Designing a minibinder against a VOC family protein

The surface this binder covers is largely nonpolar: loops and short helical stretches, rich in methionine, leucine and proline, lying beside the face of several strands. The target is a VOC family protein from the Terrabacteria group, possibly a single domain of it. All structures and binding effects here are computed, not measured, and may be mistaken.

Target sequence: MPQLQPYLGFNGKCQEAMTFYQACLGGTLDLMTVAQSPVAAQLPAEMQERVLHGSLVSGDLTLLASDMSQDIGRSQSVSLMVQCGSAEEAHATFAKLAEGGGTVTQPLGLSFWGSTFGHLTDRYGIHWLLNAEAPQAD

Starting binder sequence: GPSREERREDFRRALAAKIEEVREKVDAAEAADDEESSEDLRNALFKLLRFFAHQLSQGFEAGDEQVEELLELIRRVFRQ

Predicted starting complex, target first:
Amino acid sequence: MPQLQPYLGFNGKCQEAMTFYQACLGGTLDLMTVAQSPVAAQLPAEMQERVLHGSLVSGDLTLLASDMSQDIGRSQSVSLMVQCGSAEEAHATFAKLAEGGGTVTQPLGLSFWGSTFGHLTDRYGIHWLLNAEAPQAD
Amino acid sequence: GPSREERREDFRRALAAKIEEVREKVDAAEAADDEESSEDLRNALFKLLRFFAHQLSQGFEAGDEQVEELLELIRRVFRQ
């Protein structure tokens, strides 16, 4: 069964951003910089800290990323949806993602369809939707 | 689906093809003495390096020959 995993491009900010996402989402972060790779000696000194490949795995969530692109603009039509297990988790995660210069576009709160929902753009320009279903009352 | 060894061999073939594609672009740019193509060459090289790094992250090593080919292309693109 194929799986879909976001692959985020950063122009030099990948290590910083993925470390931030680890703090927000938890999980295991794995980064390979140019310096840590077999091609380090032949790339310019200013590229040595660039990330060739990065992954963050937190439960069922996987984010992939790199600094190996020069033409990255941010799409306004793509948002990453995080389905949280509770409203408490959604509030905690939303607050963390908004830290350090994020822009809240829809505050996290009760939606007309009954879930806890919110929308933000984080300090790196990534668009996030957080959602938590109402708990079963039985 | 394909076995791990089949996937490793498929990755090696794909890497070889991508290396050759970039080599052809570098050869053409050098033959034309076209300094204005350097950004395009760097973008092509970066796509190749992302594919390479993805292979490594999956545990599939490139052979020494392929790594040397990558190192040669990097030297030519960055003129080192």

The binder has 80 residues and meets the target with its second and third helices. Mutations always refer to the binder. Each trial is made on, and compared with, the best design so far, called the parent.

1. How would binding shift if the binder took on Phe52Ile/Phe78Leu? Prediction: It would probably weaken greatly. In the parent, Phe52 on helix 2 rests against target Pro38, while Phe78 on helix 3 covers target Leu43, Pro44 and Met47. The mutant cannot be placed reliably on the target. Smaller side chains may cover these nonpolar patches poorly, though either mutation could be responsible.

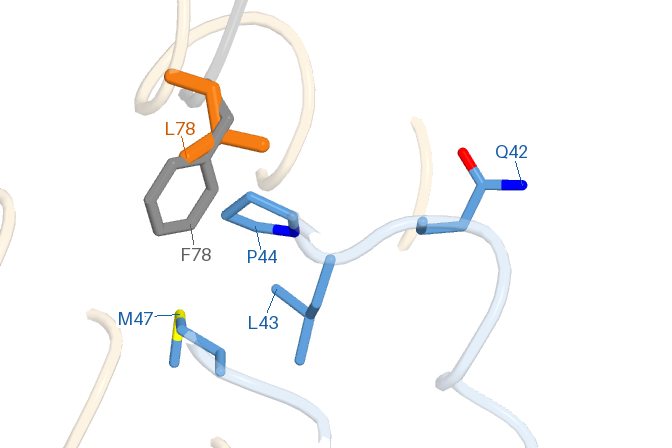
Phe78Leu near target Leu43, Pro44 and Met47, with the old side chain gray, the new one orange and target residues blue. Only one of the repeated predictions is pictured each time, with dashes for its possible hydrogen bonds; the text follows the consensus of the predictions, so the two can differ.

2. Is Glu39Ser/Leu71Lys tolerated without loss of affinity? Prediction: Yes, and affinity even improves greatly. On helix 2, Glu39 only grazes target Gln70, whereas serine hydrogen-bonds to it. On helix 3, Leu71 lies against target Val39 and Gln42, and lysine keeps only the Gln42 contact. A long chain with a charged tip may suit this polar neighbor, but the credit cannot be divided. Both mutations enter the parent.

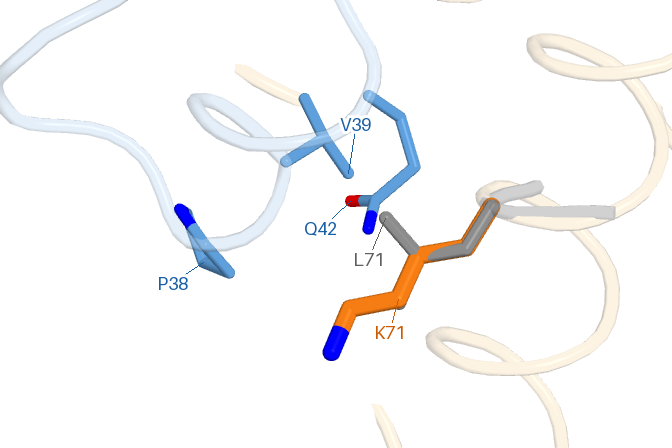
Leu71Lys beside target Pro38, Val39 and Gln42.

3. Is Ser57Lys/Leu70Asp bad news for binding? Prediction: Yes, very bad news. In the parent, Ser57 on helix 2 brushes target His53, and Leu70 on helix 3 sits against target Val39. No dependable binding arrangement emerges for the mutant. A carboxylate is a poor partner for valine, and lysine may crowd the histidine, so both are suspects.

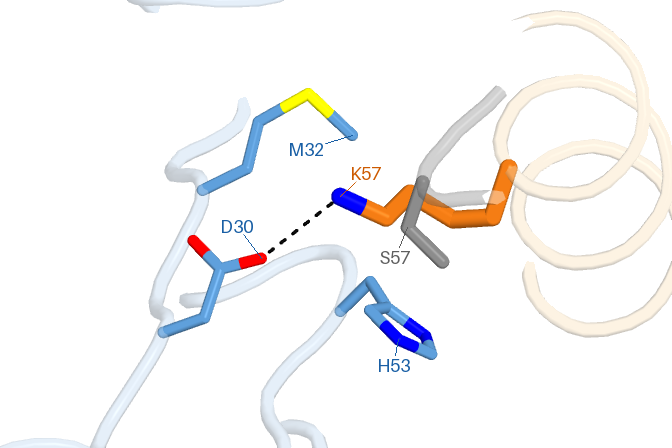
Ser57Lys near target Asp30, Met32 and His53.

4. What is the expected effect of Arg50Ser/Lys71Gly on binding? Prediction: It is expected to diminish binding. Arg50 on helix 2 stretches over target Tyr7, Ser66 and Met68 and hydrogen-bonds to the Met68 backbone. Serine hardly reaches target Tyr7, and Gly71 hardly reaches target Gln42. The binder shifts, bringing its Val67 onto target Pro38 but losing contacts with target Leu43, Met47 and His53. Length probably matters at one or both positions.

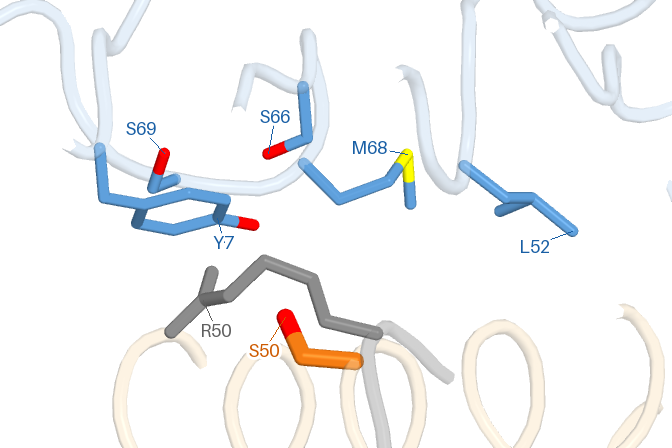
Arg50Ser near target Tyr7, Ser66 and Met68.

5. How would binding shift with Asn43Ser/Phe78Val? Prediction: It would likely weaken. Position 43 on helix 2 only skims target Gln70, before and after. Val78 keeps target Pro44 but gives up Leu43 and Met47, and binder Leu49 also leaves target Leu43. The lost nonpolar coverage makes the smaller side chain at 78 the likelier cause.

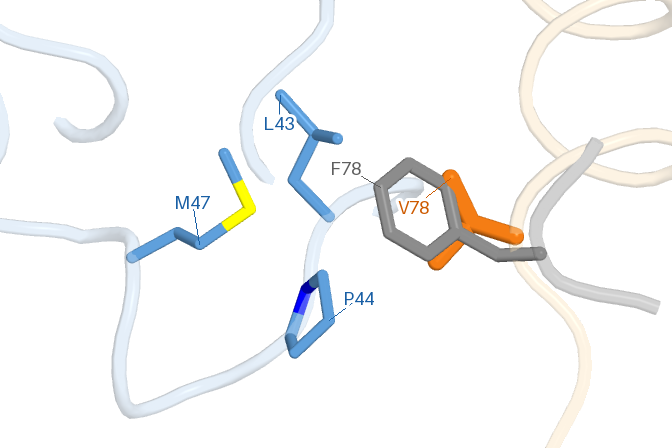
Phe78Val facing target Leu43, Pro44 and Met47.

6. Is Val67Met/Lys71Glu tolerated without loss of affinity? Prediction: Yes, with affinity about unchanged. Val67 on helix 3 grazes target Pro38, and methionine makes only glancing contact with target Pro38 and Val39. Glu71 lies against target Gln42 as lysine does, which suggests that the sign of the charge matters little here.

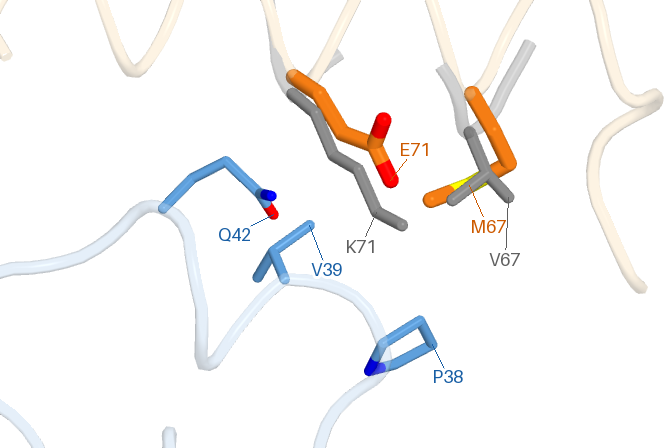
Lys71Glu and Val67Met near target Pro38, Val39 and Gln42.

7. Is Arg50Glu bad news for binding? Prediction: No, neither good nor bad. Glutamate still covers target Tyr7, Ser66 and Met68, hydrogen-bonding to Ser66 in place of the Met68 backbone. Binder Leu70 loses touch with target Val39. This lone mutation indicates that position 50 can carry either charge, presumably because both side chains reach the same surface.

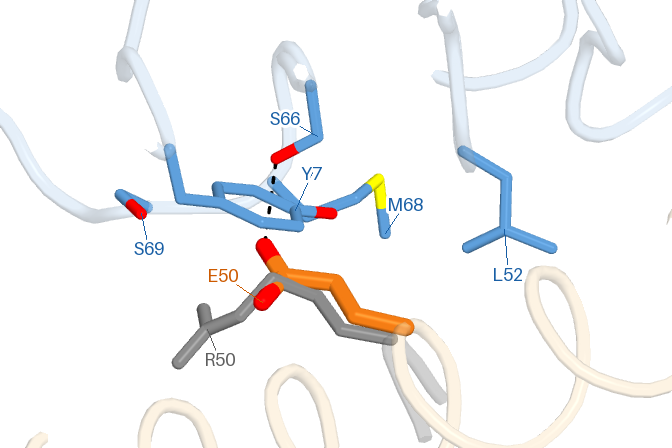
Arg50Glu near target Tyr7, Ser66 and Met68.

8. What effect is His54Tyr expected to have? Prediction: It is expected to enhance binding. Both rings, on helix 2, rest against target His53, and the larger tyrosine may cover that strand residue better. Binder Asn43 also gains a hydrogen bond to target Gln70, while binder Arg50 loses its bond to the target Met68 backbone and binder Leu70 leaves target Val39. Tyr54 joins the parent.

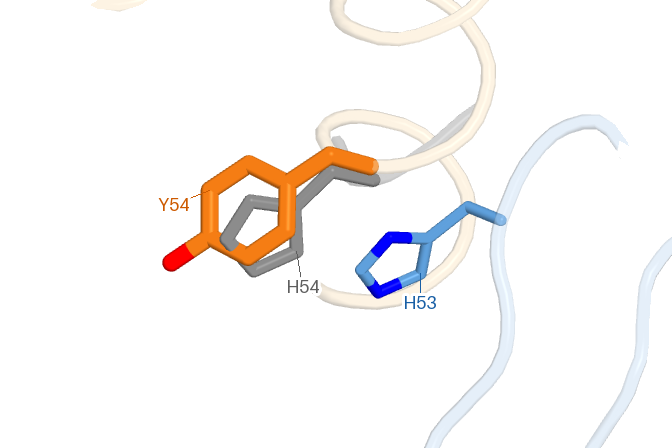
His54Tyr beside target His53.

9. How would binding shift if the binder took on Phe52Met/Lys71Arg? Prediction: It would probably not shift. Met52 takes over the contact with target Pro38. Arg71 stays against target Gln42 and adds hydrogen bonds to it and to the Pro38 backbone. Binder Arg75 settles onto target Gln42, while binder Leu49 leaves target Leu43. Extra hydrogen bonds need not bring a net gain.

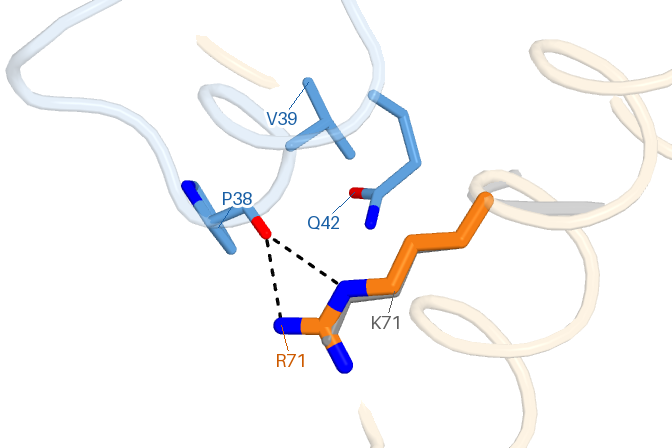
Lys71Arg near target Pro38, Val39 and Gln42.

10. Is Phe52Ile/Ala53Met tolerated without loss of affinity? Prediction: No, much affinity is lost. Ile52 no longer holds target Pro38. Ala53 on helix 2 sits against target Leu52, and methionine extends to target Met32 and Pro38 as well. Meanwhile, binder Asn43, Leu49 and Leu56 lose their respective contacts with target Gln70, Leu43 and Met32. Met53 may wedge the surfaces apart, although Ile52 also features in the large loss of trial 1.

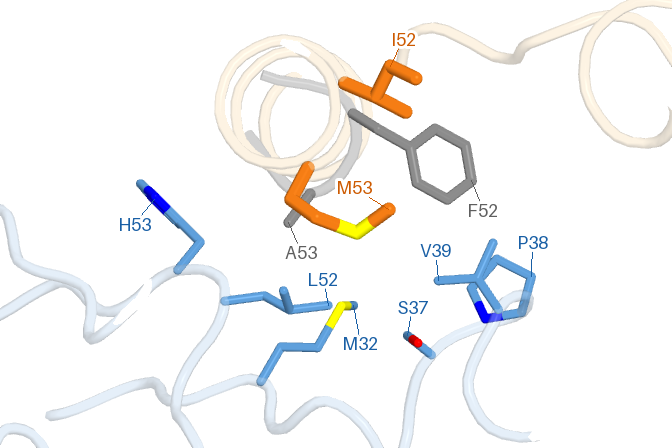
Ala53Met and Phe52Ile near target Met32, Pro38 and Leu52.

11. Is Phe46Val/Ser57His bad news for binding? Prediction: Yes, and severely so. Phe46 on helix 2 spans target Met47 and Met68, but valine reaches only Met68. His57 goes beyond serine's light touch on target His53, lying against it and Asp30 and hydrogen-bonding to target Ser55. Losing the ring between the methionines plausibly outweighs these additions, though a larger residue at 57 could itself hurt.

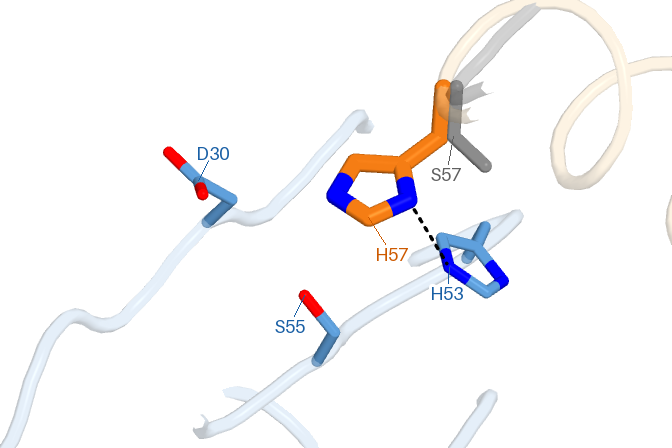
Ser57His near target Asp30, His53 and Ser55.

12. What is the expected effect of Lys71Asn/Arg75Thr? Prediction: It is expected to diminish binding sharply. Asn71 still lies against target Gln42, which position 75 on helix 3 merely brushes either way. Binder Phe46 even gains target Gln70, and binder Arg50 regains its bond to the target Met68 backbone. The contacts do not explain the loss, although asparagine and threonine both favor helices less than the residues they replace.

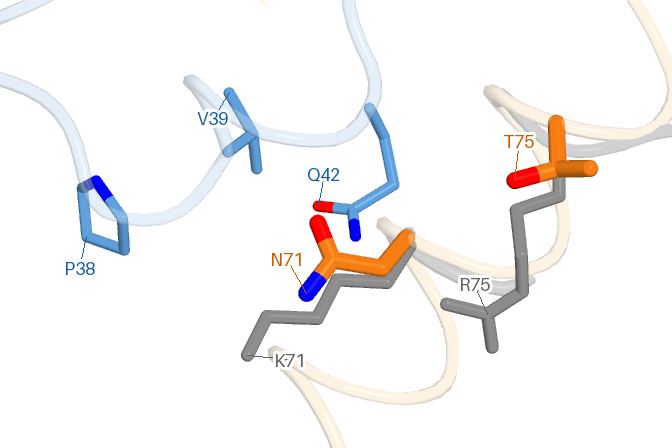
Lys71Asn and Arg75Thr near target Pro38, Val39 and Gln42.

13. How would binding shift with Phe46Met/Lys71Ile? Prediction: It would likely weaken. Met46 keeps target Met47 and Met68 and adds Ser69, while Ile71 stays against target Gln42. Binder Leu49 gains target Met68, but binder Asn43 loses its hydrogen bond to target Gln70. A flexible chain may be inferior to a ring at 46, or a branched nonpolar residue may suit 71 poorly.

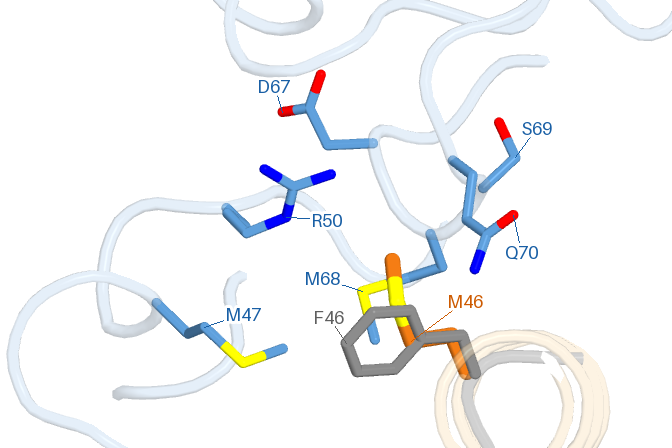
Phe46Met near target Met47, Met68, Ser69 and Gln70.

14. Is Asn43Tyr/Arg50Phe/Phe78Ser tolerated without loss of affinity? Prediction: No, affinity falls steeply, and the mutant has no trustworthy placement. Rings replace both Asn43, which hydrogen-bonds to target Gln70, and Arg50, which covers target Tyr7, Ser66 and Met68. Serine is probably too small and polar for target Leu43, Pro44 and Met47, but any of the three mutations could contribute.

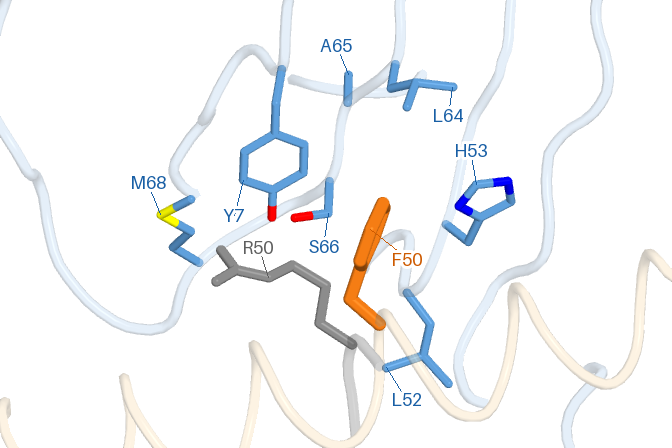
Arg50Phe near target Tyr7, Leu52, Ser66 and Met68.

15. Is Ser39Thr/Asn43Gln bad news for binding? Prediction: No, neither good nor bad. Ser39 only grazes target Gln70 in this parent, and threonine makes no lasting contact. Gln43 still leans on target Gln70 but lacks asparagine's hydrogen bond, which therefore appears dispensable.

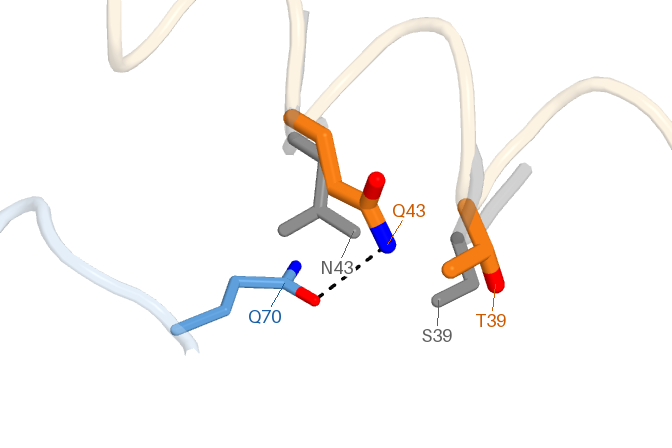
Asn43Gln and Ser39Thr near target Gln70.

16. What effect is Arg42Met/Val67Leu expected to have? Prediction: It is expected to enhance binding. Arg42 on helix 2 has no stable target partner, and methionine just skims target Gln70. Leu67 turns valine's faint touch on target Pro38 into firm contact. Binder Phe52 and Leu70 gain target Val39 and binder Arg50 bonds to the target Met68 backbone, although binder Phe78 leaves target Met47. A snugger fit around the target's proline loop is a plausible cause, but neither mutation is tested alone. Both pass into the parent.

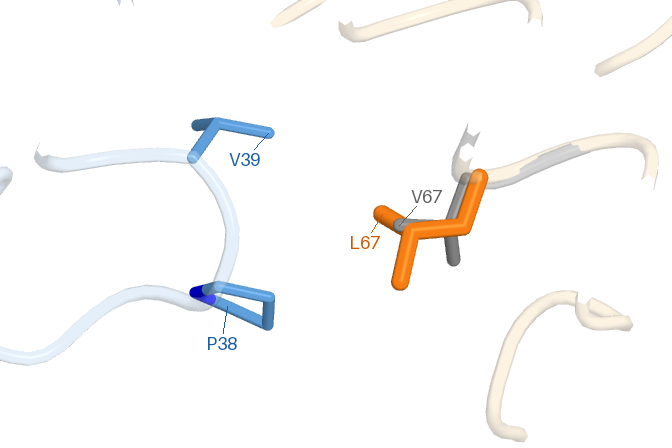
Val67Leu beside target Pro38 and Val39.

17. How would binding shift if the binder took on Ser39Arg/Arg75Ile? Prediction: It would probably not shift. Where serine brushes target Gln70, Arg39 hydrogen-bonds to it through the binder's backbone, which needs no particular side chain. Ile75 rests on target Gln42 as arginine does in this parent, and binder Phe78 regains target Met47. Neither position seems to demand its present residue.

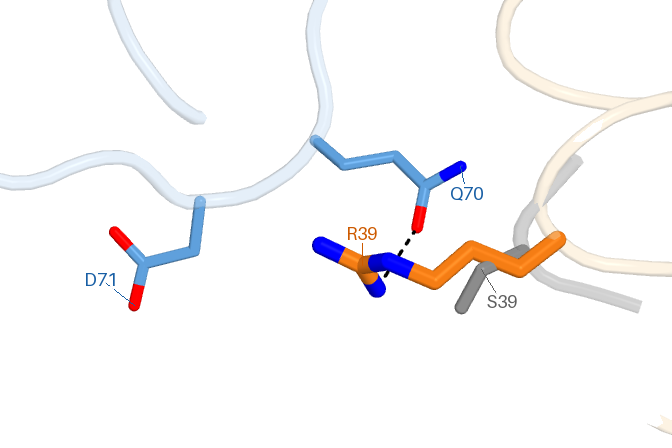
Ser39Arg near target Gln70 and Asp71.

18. Is Ser39Thr/Arg50Glu tolerated without loss of affinity? Prediction: Yes, with affinity essentially unchanged. Thr39, like serine, scarcely meets target Gln70. Glu50 still covers target Tyr7, Ser66 and Met68, trading the Met68 backbone bond for hydrogen bonds to Tyr7 and Ser66. As in trial 7, the target's hydroxyls seem to accommodate the reversed charge.

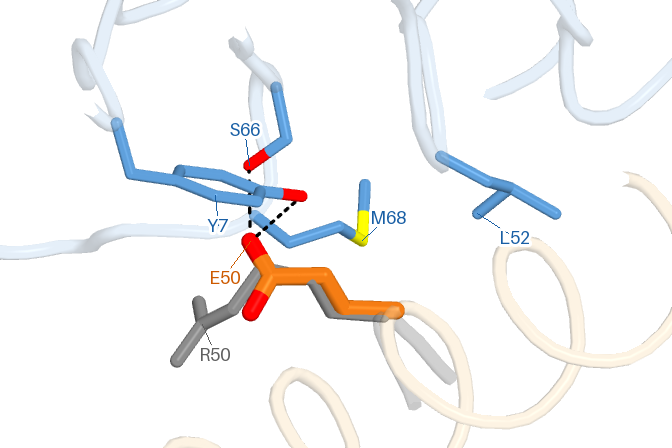
Arg50Glu near target Tyr7, Leu52, Ser66 and Met68.

19. Is Phe46Trp/Phe52Met/Ala53Gly bad news for binding? Prediction: No, it is good news. Trp46 meets the same target residues as phenylalanine, Met47, Met68, Ser69 and Gln70, with a broader ring. Met52 keeps target Val39 but releases Pro38. Alanine presses on target Leu52 and His53, whereas Gly53 only brushes them and Met32, and binder Leu56 leaves target Met32. The larger ring may fill its site better, perhaps helped by the room glycine leaves, but no mutation is isolated. All three are kept.

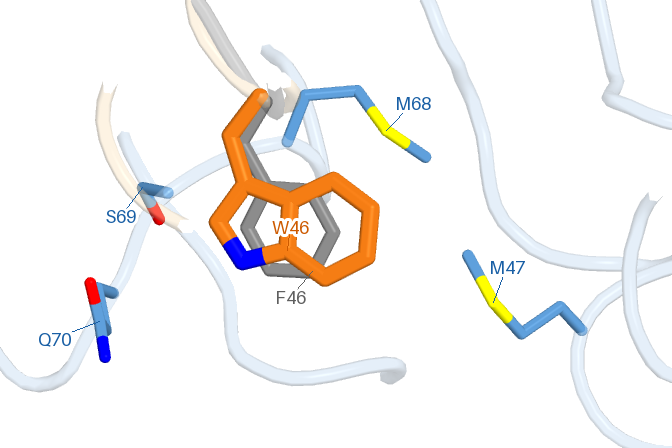
Phe46Trp near target Met47, Met68, Ser69 and Gln70.

The best design overall comes from trial 19 and carries Glu39Ser/Arg42Met/Phe46Trp/Phe52Met/Ala53Gly/His54Tyr/Val67Leu/Leu71Lys. It is predicted to bind far better than the starting design, and its interface is modelled with confidence.

Final binder sequence: GPSREERREDFRRALAAKIEEVREKVDAAEAADDEESSSDLMNALWKLLRFMGYQLSQGFEAGDEQLEELKELIRRVFRQ

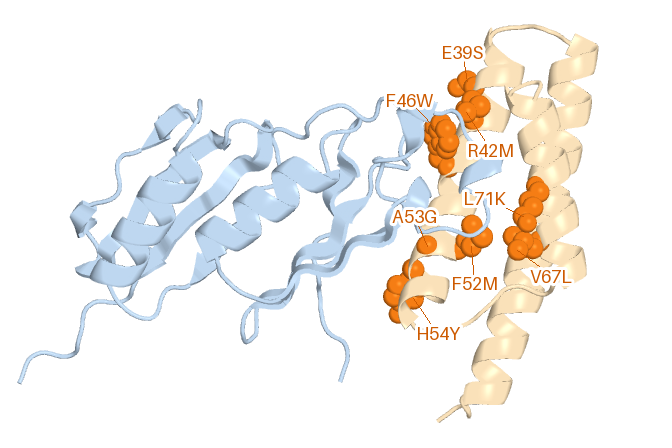
The whole final complex, with the target pale blue, the binder pale orange and side chains that differ from the start as orange spheres.

What does this target want from a binder? The predictions favor aromatic rings at three binder positions: tryptophan or phenylalanine at 46 across target Met47 and Met68, phenylalanine at 78 over target Leu43 and Pro44, and tyrosine at 54 against target His53. Only Tyr54 shows its benefit as a lone mutation. Nonpolar binder residues Leu49, Met52, Leu56, Leu67, Leu70 and Ile74 surround the target loop bearing Pro38, Val39 and Leu43.

Long, charged side chains are favored at two further binder positions: arginine or glutamate at 50, over target Tyr7, Ser66 and Met68, and lysine, arginine or glutamate at 71, beside target Gln42. Binder positions 53 and 57 fare best when small, while 39 and 43 allow some variety.

The predictions argue against smaller residues at binder positions 46 and 78, serine or phenylalanine at 50, isoleucine at 52, bulk at 53 or 57, aspartate at 70, and glycine, asparagine or isoleucine at 71, as well as threonine at 75. These warnings all come from combined mutations, so each remains an inference.